Reading a nanobody's side chains against a secretion-associated protein from Corynebacterium bovis

The target is the type VII secretion-associated protein from Corynebacterium bovis, or possibly one domain of it, with this sequence: MTVPGWRLTDVAGRRETWVSDDPGMRVIIAATNVPVRSQDALDTAVLDALAAASDLTVTGTGPVRYEERFPGSLTAWTVRFIDGAQVSVGCQYREATEERRRACEAVTWTVVKR
The binder is a nanobody, numbered sequentially along the chain shown, and its starting sequence was: QVQLVESGGGLVQTGGSLRLSCAASGRTDSINLMGWFRQAPGKEREFVSSIYVKDGRTFYANSVKGRFTISRDNAKNTVYLQMNSLKAEDTAVYYCAASEDDEWVFFLMGYSDYWGQGTQVTVSS

In silico complex, binder last:
């Protein structure tokens, strides 16, 4: 993937970790091919899967967004459909400030598949 | 390449307990998620539980929450599934799975890079 303005710091399998000058935030990108043919079909499949596990906060449904909480961090995921793949953009924060959420939104929509 | 070997399956009475183990070997440094799926005869394979390798966050299917506990031994690259209060509906082949992705929704949808061969769990009255 390409994330303009961010620096790739780790690759583990299909997972990429990207950082900026803010040490309290990082971006995690994961991609896999999926048998669906549109964002709407992906959203339906992801929402159906999420319904089987109830400990998440769904914050959006087109594209699907959800949040994971862990002690000391929050990860906000956006699940995009890009060129036949599910591309999940996860913004992990020590604290979810307004500035960090704006940076996450900018990254989420500028990620491109190589 | 990663190999997954399950153990601990068997026959148990309703209300009983079993502990499944899954040992991972090979090039495991790229694994971010591990977990368990199950498949009953005539049914699709379904998600049971998962754990993030690095930070230990856990997730459960609604049907097993409160009865099953997933854990990981960091030193042994091994995950466990403690299954308590077993019911007839828990009868299935249980599969260990491991993924190089850290987005667990892929895993929940059944997309995993590595699978074990499965271990049978049978719960009888």
């Amino acid at each position: 993937m390409t994330v303009p303005g961010w620096r790739l710091t780790d690759v583990a399998g299909r997972r990429e970790t990207w950082v900026s000058d803010d040490p309290g935030m990082r971006v995690i990108i994961a991609a896999t091919n999926v048998p669906v043919r549109s964002q709407d079909a992906l959203d339906t499949a992801v929402l159906d899967a999420l319904a089987a596990a109830s400990d998440l906060t769904v914050t959006g449904t087109g594209p699907v967004r959800y949040e994971e909480r862990f002690p000391g961090s929050l990860t906000a995921w956006t699940v995009r459909f890009i060129d036949g793949a599910q591309v999940s953009v996860g913004c992990q924060y020590r604290e979810a400030t307004e500035e960090r959420r704006r940076a996450c939104e900018a990254v989420t929509w500028t990620v491109v598949k190589r | 390449q990663v190999q997954l070997v399950e153990s601990g399956g068997g026959l148990v009475q309703t209300g009983g307990s079993l502990r499944l183990s899954c040992a991972a070997s090979g090039r495991t440094d790229s694994i971010n998620l591990m977990g368990w799926f199950r498949q009953a005869p005539g049914k699709e394979r379904e998600f049971v539980s998962s754990i993030y390798v690095k930070d230990g966050r856990t997730f459960y299917a609604n049907s097993v929450k409160g009865r099953f506990t997933i854990s990981r031994d960091n030193a042994k690259n091994t995950v466990y599934l403690q299954m308590n209060s077993l019911k007839a509906e828990d009868t299935a082949v249980y599969y260990c799975a491991a993924s190089e992705d850290d987005e667990w929704v892929f895993f929940l949808m059944g997309y995993s890079d590595y699978w074990g061969q499965g271990t049978q769990v049978t719960v009888s009255s």
Every structure and every verdict on binding in this talk was computed, and none was measured.

We began in CDR3, the long third loop, with the swap of glutamate 100 to arginine. The variant was predicted to bind about as well as the starting design, so the start stayed in place. Glu100 had only loose contact with the target's Ala12, Gly13, Arg14 and Arg15. The new arginine had no reliably modeled position. Two of those neighbors are arginines, so reversing the charge might have been expected to hurt, but the contacts were too weak to say why it made so little difference.

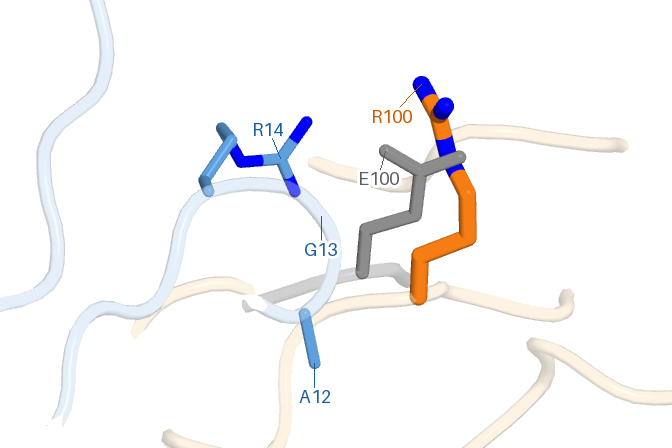
The binder's glutamate 100 to arginine swap near the target's Ala12, Gly13 and Arg14, with the old side chain in gray, the new one in orange and the target's residues in blue. Only one of the repeated predictions is pictured each time, with dashes for its possible hydrogen bonds; the text follows the consensus of the predictions, so the two can differ.

Next came two CDR3 swaps together, aspartate 101 to asparagine and tryptophan 104 to leucine. With both made, the binder was predicted to bind more strongly, and the pair was carried forward. Asp101 had formed a salt bridge with the target's Arg14, while Asn101 only brushed Arg14, Ala30, Ala31 and Thr32. Trp104 had packed on Ala53 and Leu56 and hydrogen-bonded to Glu68; Leu104 kept only Leu56. Leucine is a natural nonpolar partner for another leucine, but on balance contacts were lost, so they don't explain the gain. Nor can we say which swap earned it.

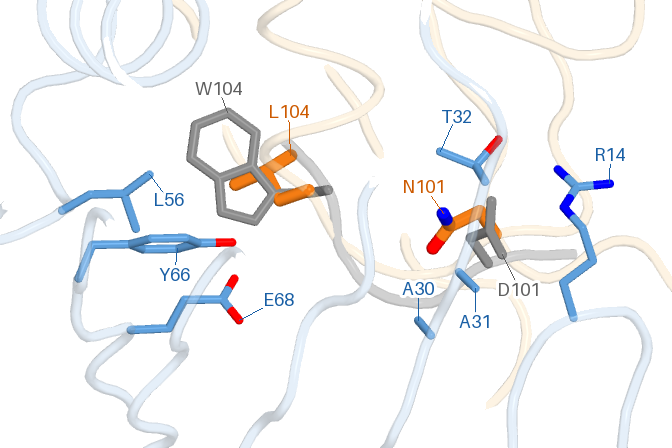
The binder's tryptophan 104 to leucine and aspartate 101 to asparagine swaps, with the target's Arg14, Ala30, Ala31, Thr32, Leu56, Tyr66 and Glu68.

From that new best we took arginine 57 to lysine, in CDR2, together with tyrosine 111 to threonine, in CDR3. Computed for this pair was essentially unaltered binding, and neither swap was kept. Arg57 had packed on the target's Phe70. Lys57 still did, and added a hydrogen bond to the backbone of Arg69. Tyr111 had packed on Pro35, a contact that the smaller threonine lost. A long side chain at 57 probably preserved the Phe70 contact, though the pair can't tell us what each swap did alone.

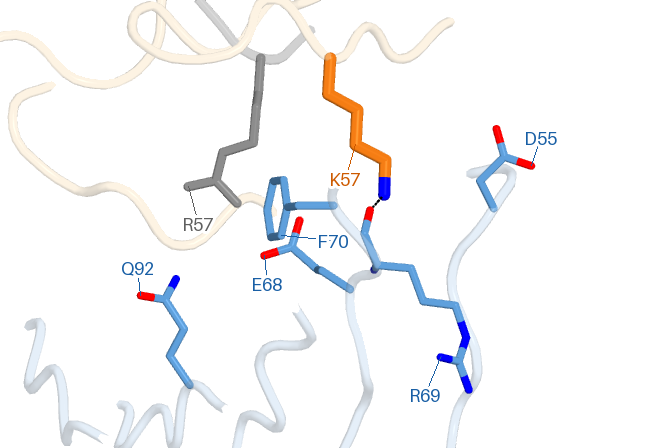
The binder's arginine 57 to lysine swap, with the target's Asp55, Glu68, Arg69, Phe70 and Gln92.

What was modeled next was lysine 54 to phenylalanine, in CDR2, with methionine 109 to aspartate, in CDR3, and it appeared to impair binding badly. The best design so far was unchanged. Lys54 had made a salt bridge with the target's Asp10, although it also sat near the like-charged Arg15. Met109 had packed on Ala45, Val46 and Ala49. Neither replacement settled into a reliable position. A charged aspartate is a poor match for that nonpolar patch, which may be part of the trouble, but the lost lysine could have contributed too.

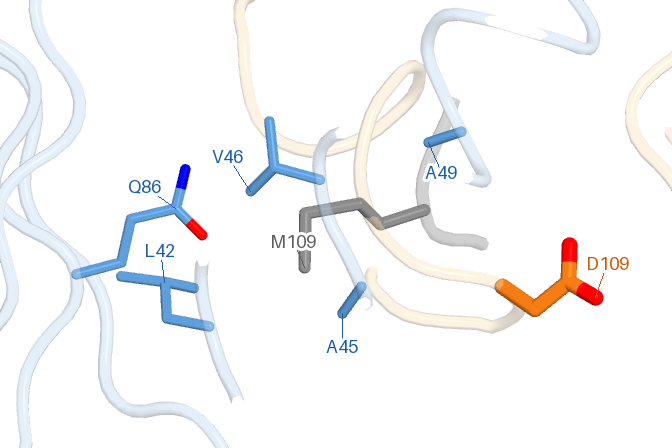
The binder's methionine 109 to aspartate swap beside the target's Leu42, Ala45, Val46, Ala49 and Gln86.

Position 109 returned in the following variant, which joined asparagine 101 to leucine with methionine 109 to glutamate. It was predicted to bind less avidly than the best design so far, and was dropped. Leu101 packed on the target's Arg14, Arg15 and Ala30, where Asn101 had made only light contact. Glu109 gave up the packing on Ala45, Val46 and Ala49 for a hydrogen bond to Gln86. That polar link probably didn't repay the lost nonpolar packing, although leucine 101 may share the blame.

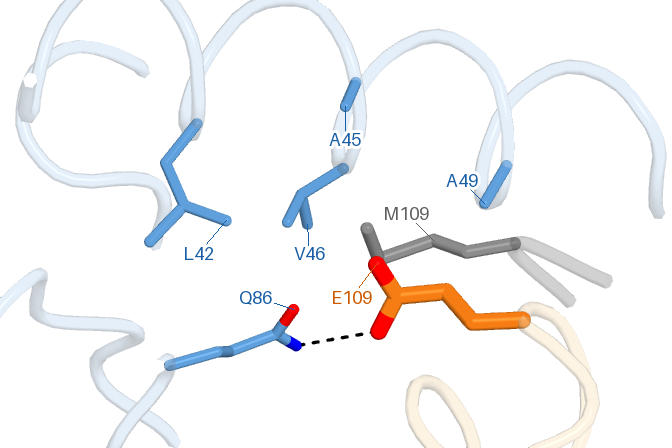
The binder's methionine 109 to glutamate swap beside the target's Leu42, Ala45, Val46, Ala49 and Gln86.

Then a single CDR3 swap, leucine 108 to tyrosine. Edited this way, the binder was expected to bind less strongly, so leucine stayed. Leu108 had packed on the target's Ala49, Leu50 and Ala53. Tyr108 kept the two alanines but exchanged Leu50 for Leu56, and the binder's own Phe59 lost its packing on Leu56. My inference is that tyrosine, larger and more polar, suits this small nonpolar patch less well than leucine does.

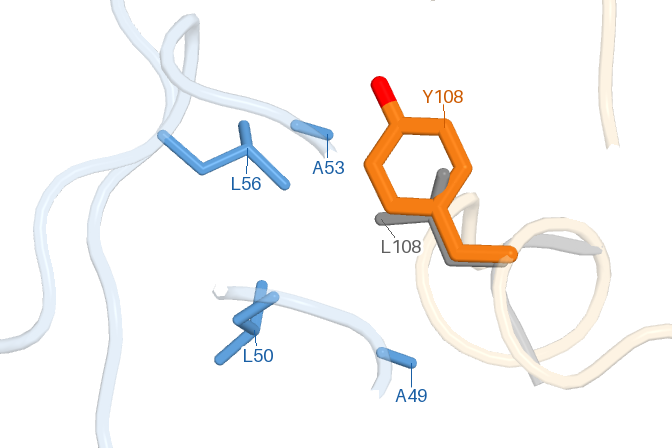
The binder's leucine 108 to tyrosine swap, with the target's Ala49, Leu50, Ala53 and Leu56.

Back in CDR2, we looked at arginine 57 to methionine by itself. Computed for this swap was little change in binding, and arginine was retained. At this stage Arg57 touched the target only by packing on Phe70. Met57 did the same and reached Pro71 as well. Methionine has no charge but is also long, so length and nonpolar surface seem to have mattered more here than charge.

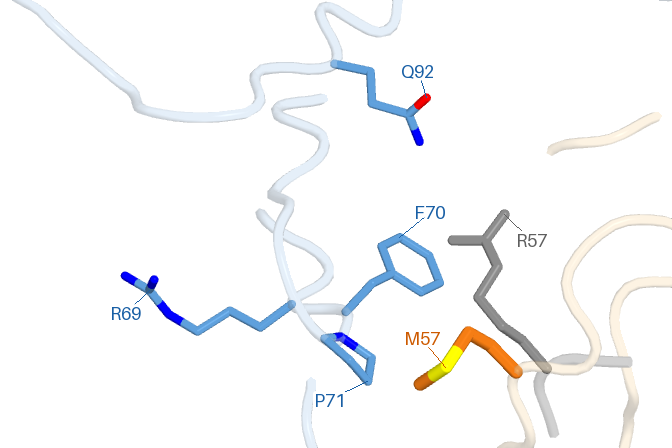
The binder's arginine 57 to methionine swap, with the target's Arg69, Phe70, Pro71 and Gln92.

Two CDR3 swaps were then combined, glutamate 103 to serine and phenylalanine 106 to isoleucine. What was modeled appeared to enhance binding, and both swaps were carried forward. Glu103 had hydrogen-bonded to the target's Tyr66, Gln86 and Ser88 and packed on Tyr66, Trp77 and Ser88. Ser103 kept only the hydrogen bond to Ser88. Phe106 had packed on Thr32, and Ile106 packed on Thr32 and Gln86. Elsewhere, Arg57 now formed a salt bridge with Glu68. That pairing of opposite charges may have helped, but the model doesn't separate the two swaps.

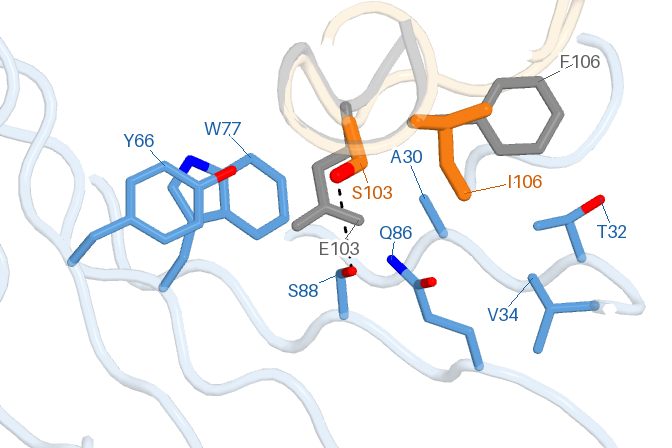
The binder's glutamate 103 to serine and phenylalanine 106 to isoleucine swaps, with the target's Ala30, Thr32, Val34, Tyr66, Trp77, Gln86 and Ser88.

On this updated design, methionine 109 to threonine was made alone. The variant was predicted to bind less avidly than the best design so far, and methionine remained. Met109 had been packing on the target's Val46 and Ala49, whereas Thr109 made only slight contact with Ala45 and Ala49. Threonine is shorter and more polar, and likely offered too little nonpolar surface. This time no second swap clouded the reading.

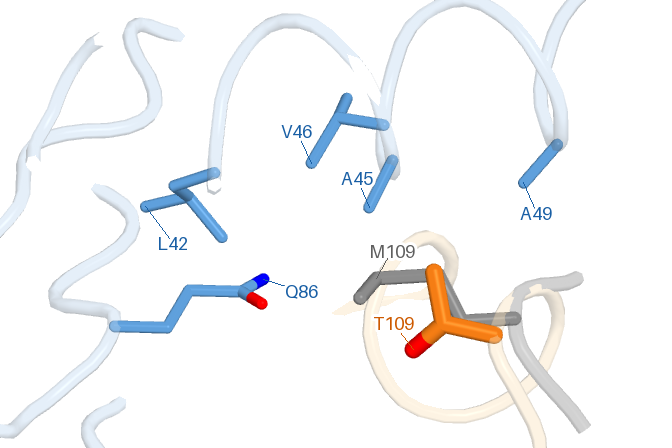
The binder's methionine 109 to threonine swap beside the target's Leu42, Ala45, Val46, Ala49 and Gln86.

The next pair was asparagine 32 to serine, in CDR1, and tyrosine 52 to isoleucine, in CDR2. With both in place, the binder was predicted to bind much less strongly, and neither was kept. Asn32 had hydrogen-bonded to the backbone of the target's Ala12; Ser32 only grazed Arg15. Tyr52 had hydrogen-bonded to Glu68 and packed on it, and Ile52 had no lasting contact. Isoleucine can't form a side-chain hydrogen bond, which probably counted against it, but the two losses came together.

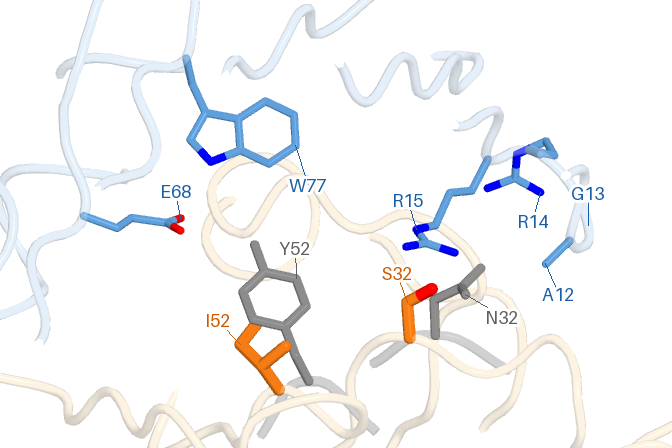
The binder's asparagine 32 to serine and tyrosine 52 to isoleucine swaps, with the target's Ala12, Gly13, Arg14, Arg15, Glu68 and Trp77.

In CDR3 again, the swap was asparagine 101 to tryptophan. Computed for it was much weaker binding, so asparagine was kept. Trp101 actually packed on the target's Arg14, Ala30, Ala31 and Thr32, the same residues Asn101 had barely met. Met109, meanwhile, lost its packing on Ala49. The added contacts can't explain the drop. Tryptophan's bulk may have disturbed the fit nearby, but that is only a guess.

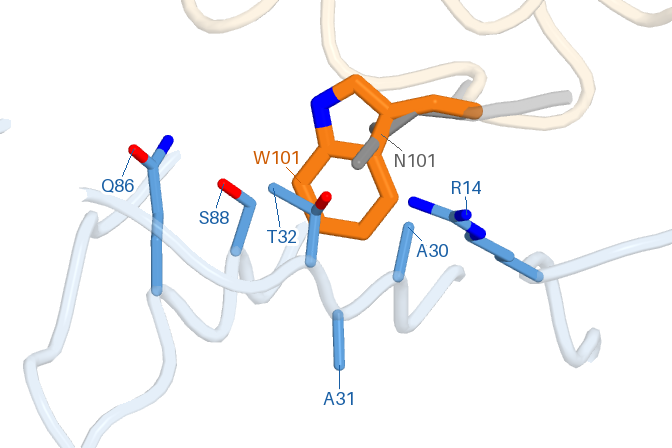
The binder's asparagine 101 to tryptophan swap, with the target's Arg14, Ala30, Ala31, Thr32, Gln86 and Ser88.

Two CDR2 swaps followed, tyrosine 52 to serine and aspartate 55 to serine. What was modeled appeared to impair binding, and the best design so far stood. Ser52 lost both the hydrogen bond to the target's Glu68 and the packing on it. Asp55 had made no steady contact, while Ser55 packed on Phe70. Arg57 also lost its salt bridge with Glu68. Serine is probably too small to replace tyrosine here, though the paired swap at 55 prevents a clean verdict.

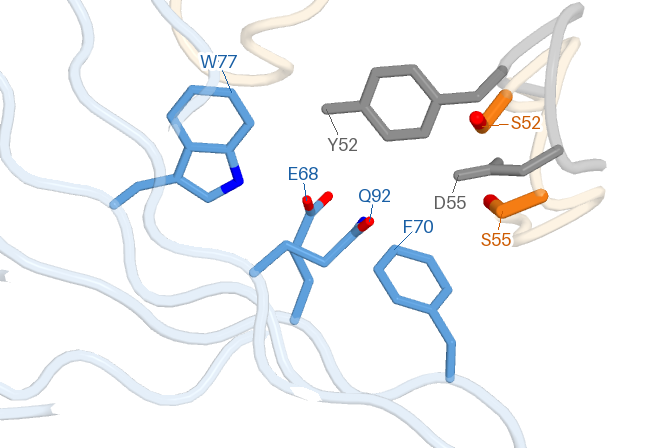
The binder's tyrosine 52 to serine and aspartate 55 to serine swaps, with the target's Glu68, Phe70, Trp77 and Gln92.

A single swap late in CDR3 came next, glycine 110 to lysine. The variant was predicted to bind far more avidly than the best design so far, and it was carried forward. Yet neither Gly110 nor Lys110 had a steady contact with the target. Elsewhere, Phe47 gained packing on the target's Ala52 and Ala53, and Asn101 on Ala30, while Asn62 lost its hydrogen bonds to the backbone of Ala51 and Ala52. These mixed, indirect changes don't account for so large a gain.

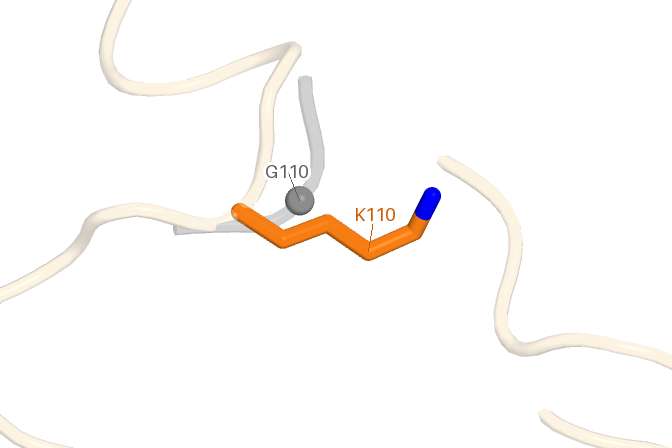
The binder's glycine 110 to lysine swap, with no target residue close enough to be drawn.

With Lys110 in place, arginine 57 to proline was joined to glutamate 100 to arginine. So edited, the binder was expected to bind less strongly, and both swaps were left out. Pro57 still packed on the target's Phe70 but lost the salt bridge with Glu68. Glu100 had packed on Gly13 and Arg14 and shared a backbone-to-backbone hydrogen bond with Arg14; Arg100 sat close to Arg14 instead. Two like charges there, and a missing one at 57, are both plausible costs, and the pair doesn't rank them.

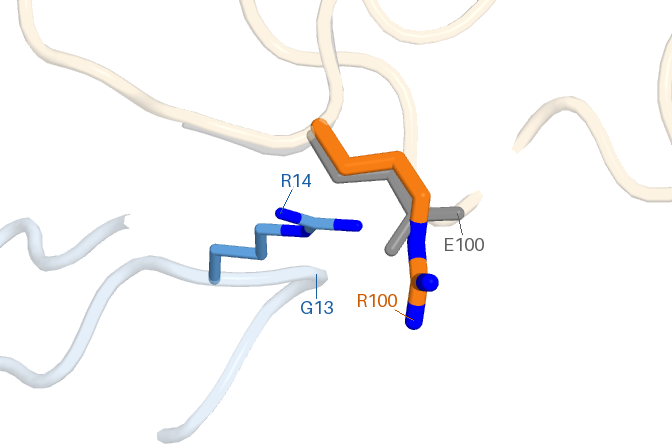
The binder's glutamate 100 to arginine swap near the target's Gly13 and Arg14.

Position 52 was then changed alone, from tyrosine to glutamate. Computed for tyrosine 52 to glutamate was weaker binding, and tyrosine stayed. Tyr52 had hydrogen-bonded to the target's Glu68 and packed on it. Glu52 put a second negative charge near Glu68, and repulsion between them is the likely reason for the loss.

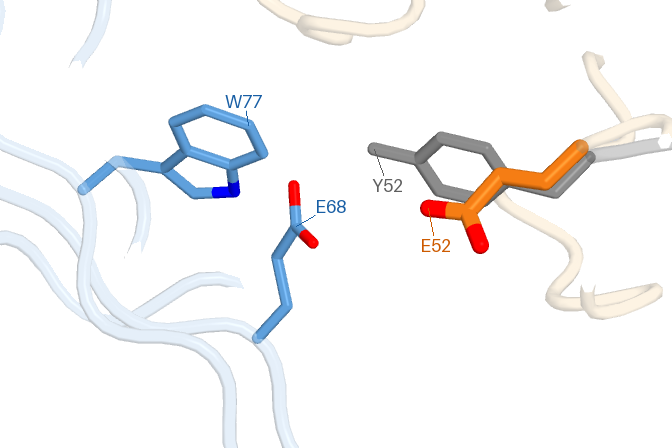
The binder's tyrosine 52 to glutamate swap, with the target's Glu68 and Trp77.

In CDR1, we came to asparagine 32 to glutamine. What was modeled appeared to impair binding, and asparagine was kept. Asn32 had hydrogen-bonded to the backbone of the target's Ala12. Gln32 has the same amide group on a longer side chain, but it packed on Arg15 and lost that bond. The extra length probably didn't suit this spot.

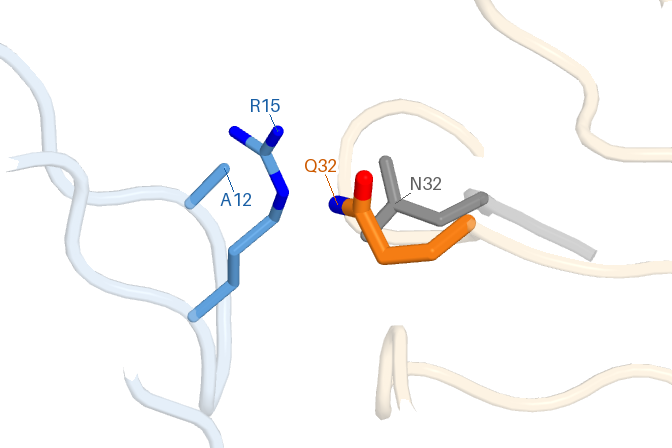
The binder's asparagine 32 to glutamine swap, with the target's Ala12 and Arg15.

The overall best was therefore the glycine 110 to lysine variant, which also carried asparagine 101, serine 103, leucine 104 and isoleucine 106. It was predicted to bind far better than the starting design. Its sequence is: QVQLVESGGGLVQTGGSLRLSCAASGRTDSINLMGWFRQAPGKEREFVSSIYVKDGRTFYANSVKGRFTISRDNAKNTVYLQMNSLKAEDTAVYYCAASENDSLVIFLMKYSDYWGQGTQVTVSS

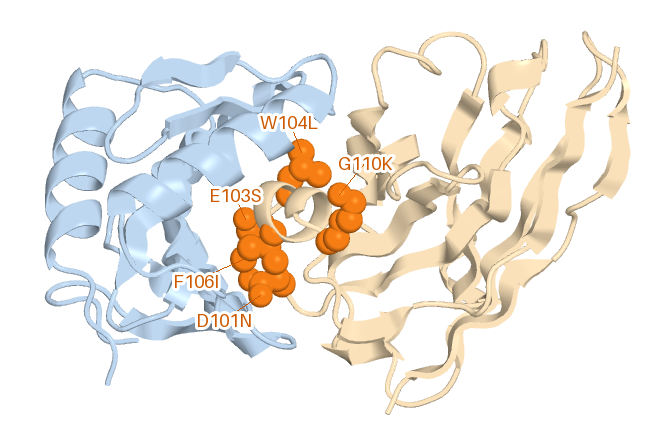
The whole final complex, with the target in pale blue, the binder in pale orange and the side chains that differ from the start as orange spheres.

So what does this target seem to want? The predictions favor asparagine at 32, where the side chain reaches the backbone of Ala12, and tyrosine at 52, beside Glu68. Changing either alone, to glutamine or to glutamate, was predicted to weaken binding. Around Glu68, the binder should avoid adding negative charge. At 57, a long side chain that can lie on Phe70 is favored: methionine alone was tolerated, and arginine can also pair with Glu68, as it did in the final model.

In CDR3, leucine at 108 suits the nonpolar patch of Ala49, Leu50 and Ala53 better than tyrosine did. Methionine at 109 was favored over threonine, and the variants with aspartate or glutamate there also fell behind, though each carried a second swap. The final model shows no steady contact for Met109, so its role there is less certain. At 101, asparagine is favored and tryptophan is best avoided, even though tryptophan made more contacts.

Some lessons hold only for pairs. Asparagine 101 with leucine 104, and serine 103 with isoleucine 106, were each favored together, with no separate credit. Arginine at 100 was neutral in the first design and part of a weaker pair later, so glutamate remains the safer choice beside Arg14. Lysine at 110 brought a large predicted gain without touching the target, a reminder that a contact list doesn't capture everything the predictions respond to.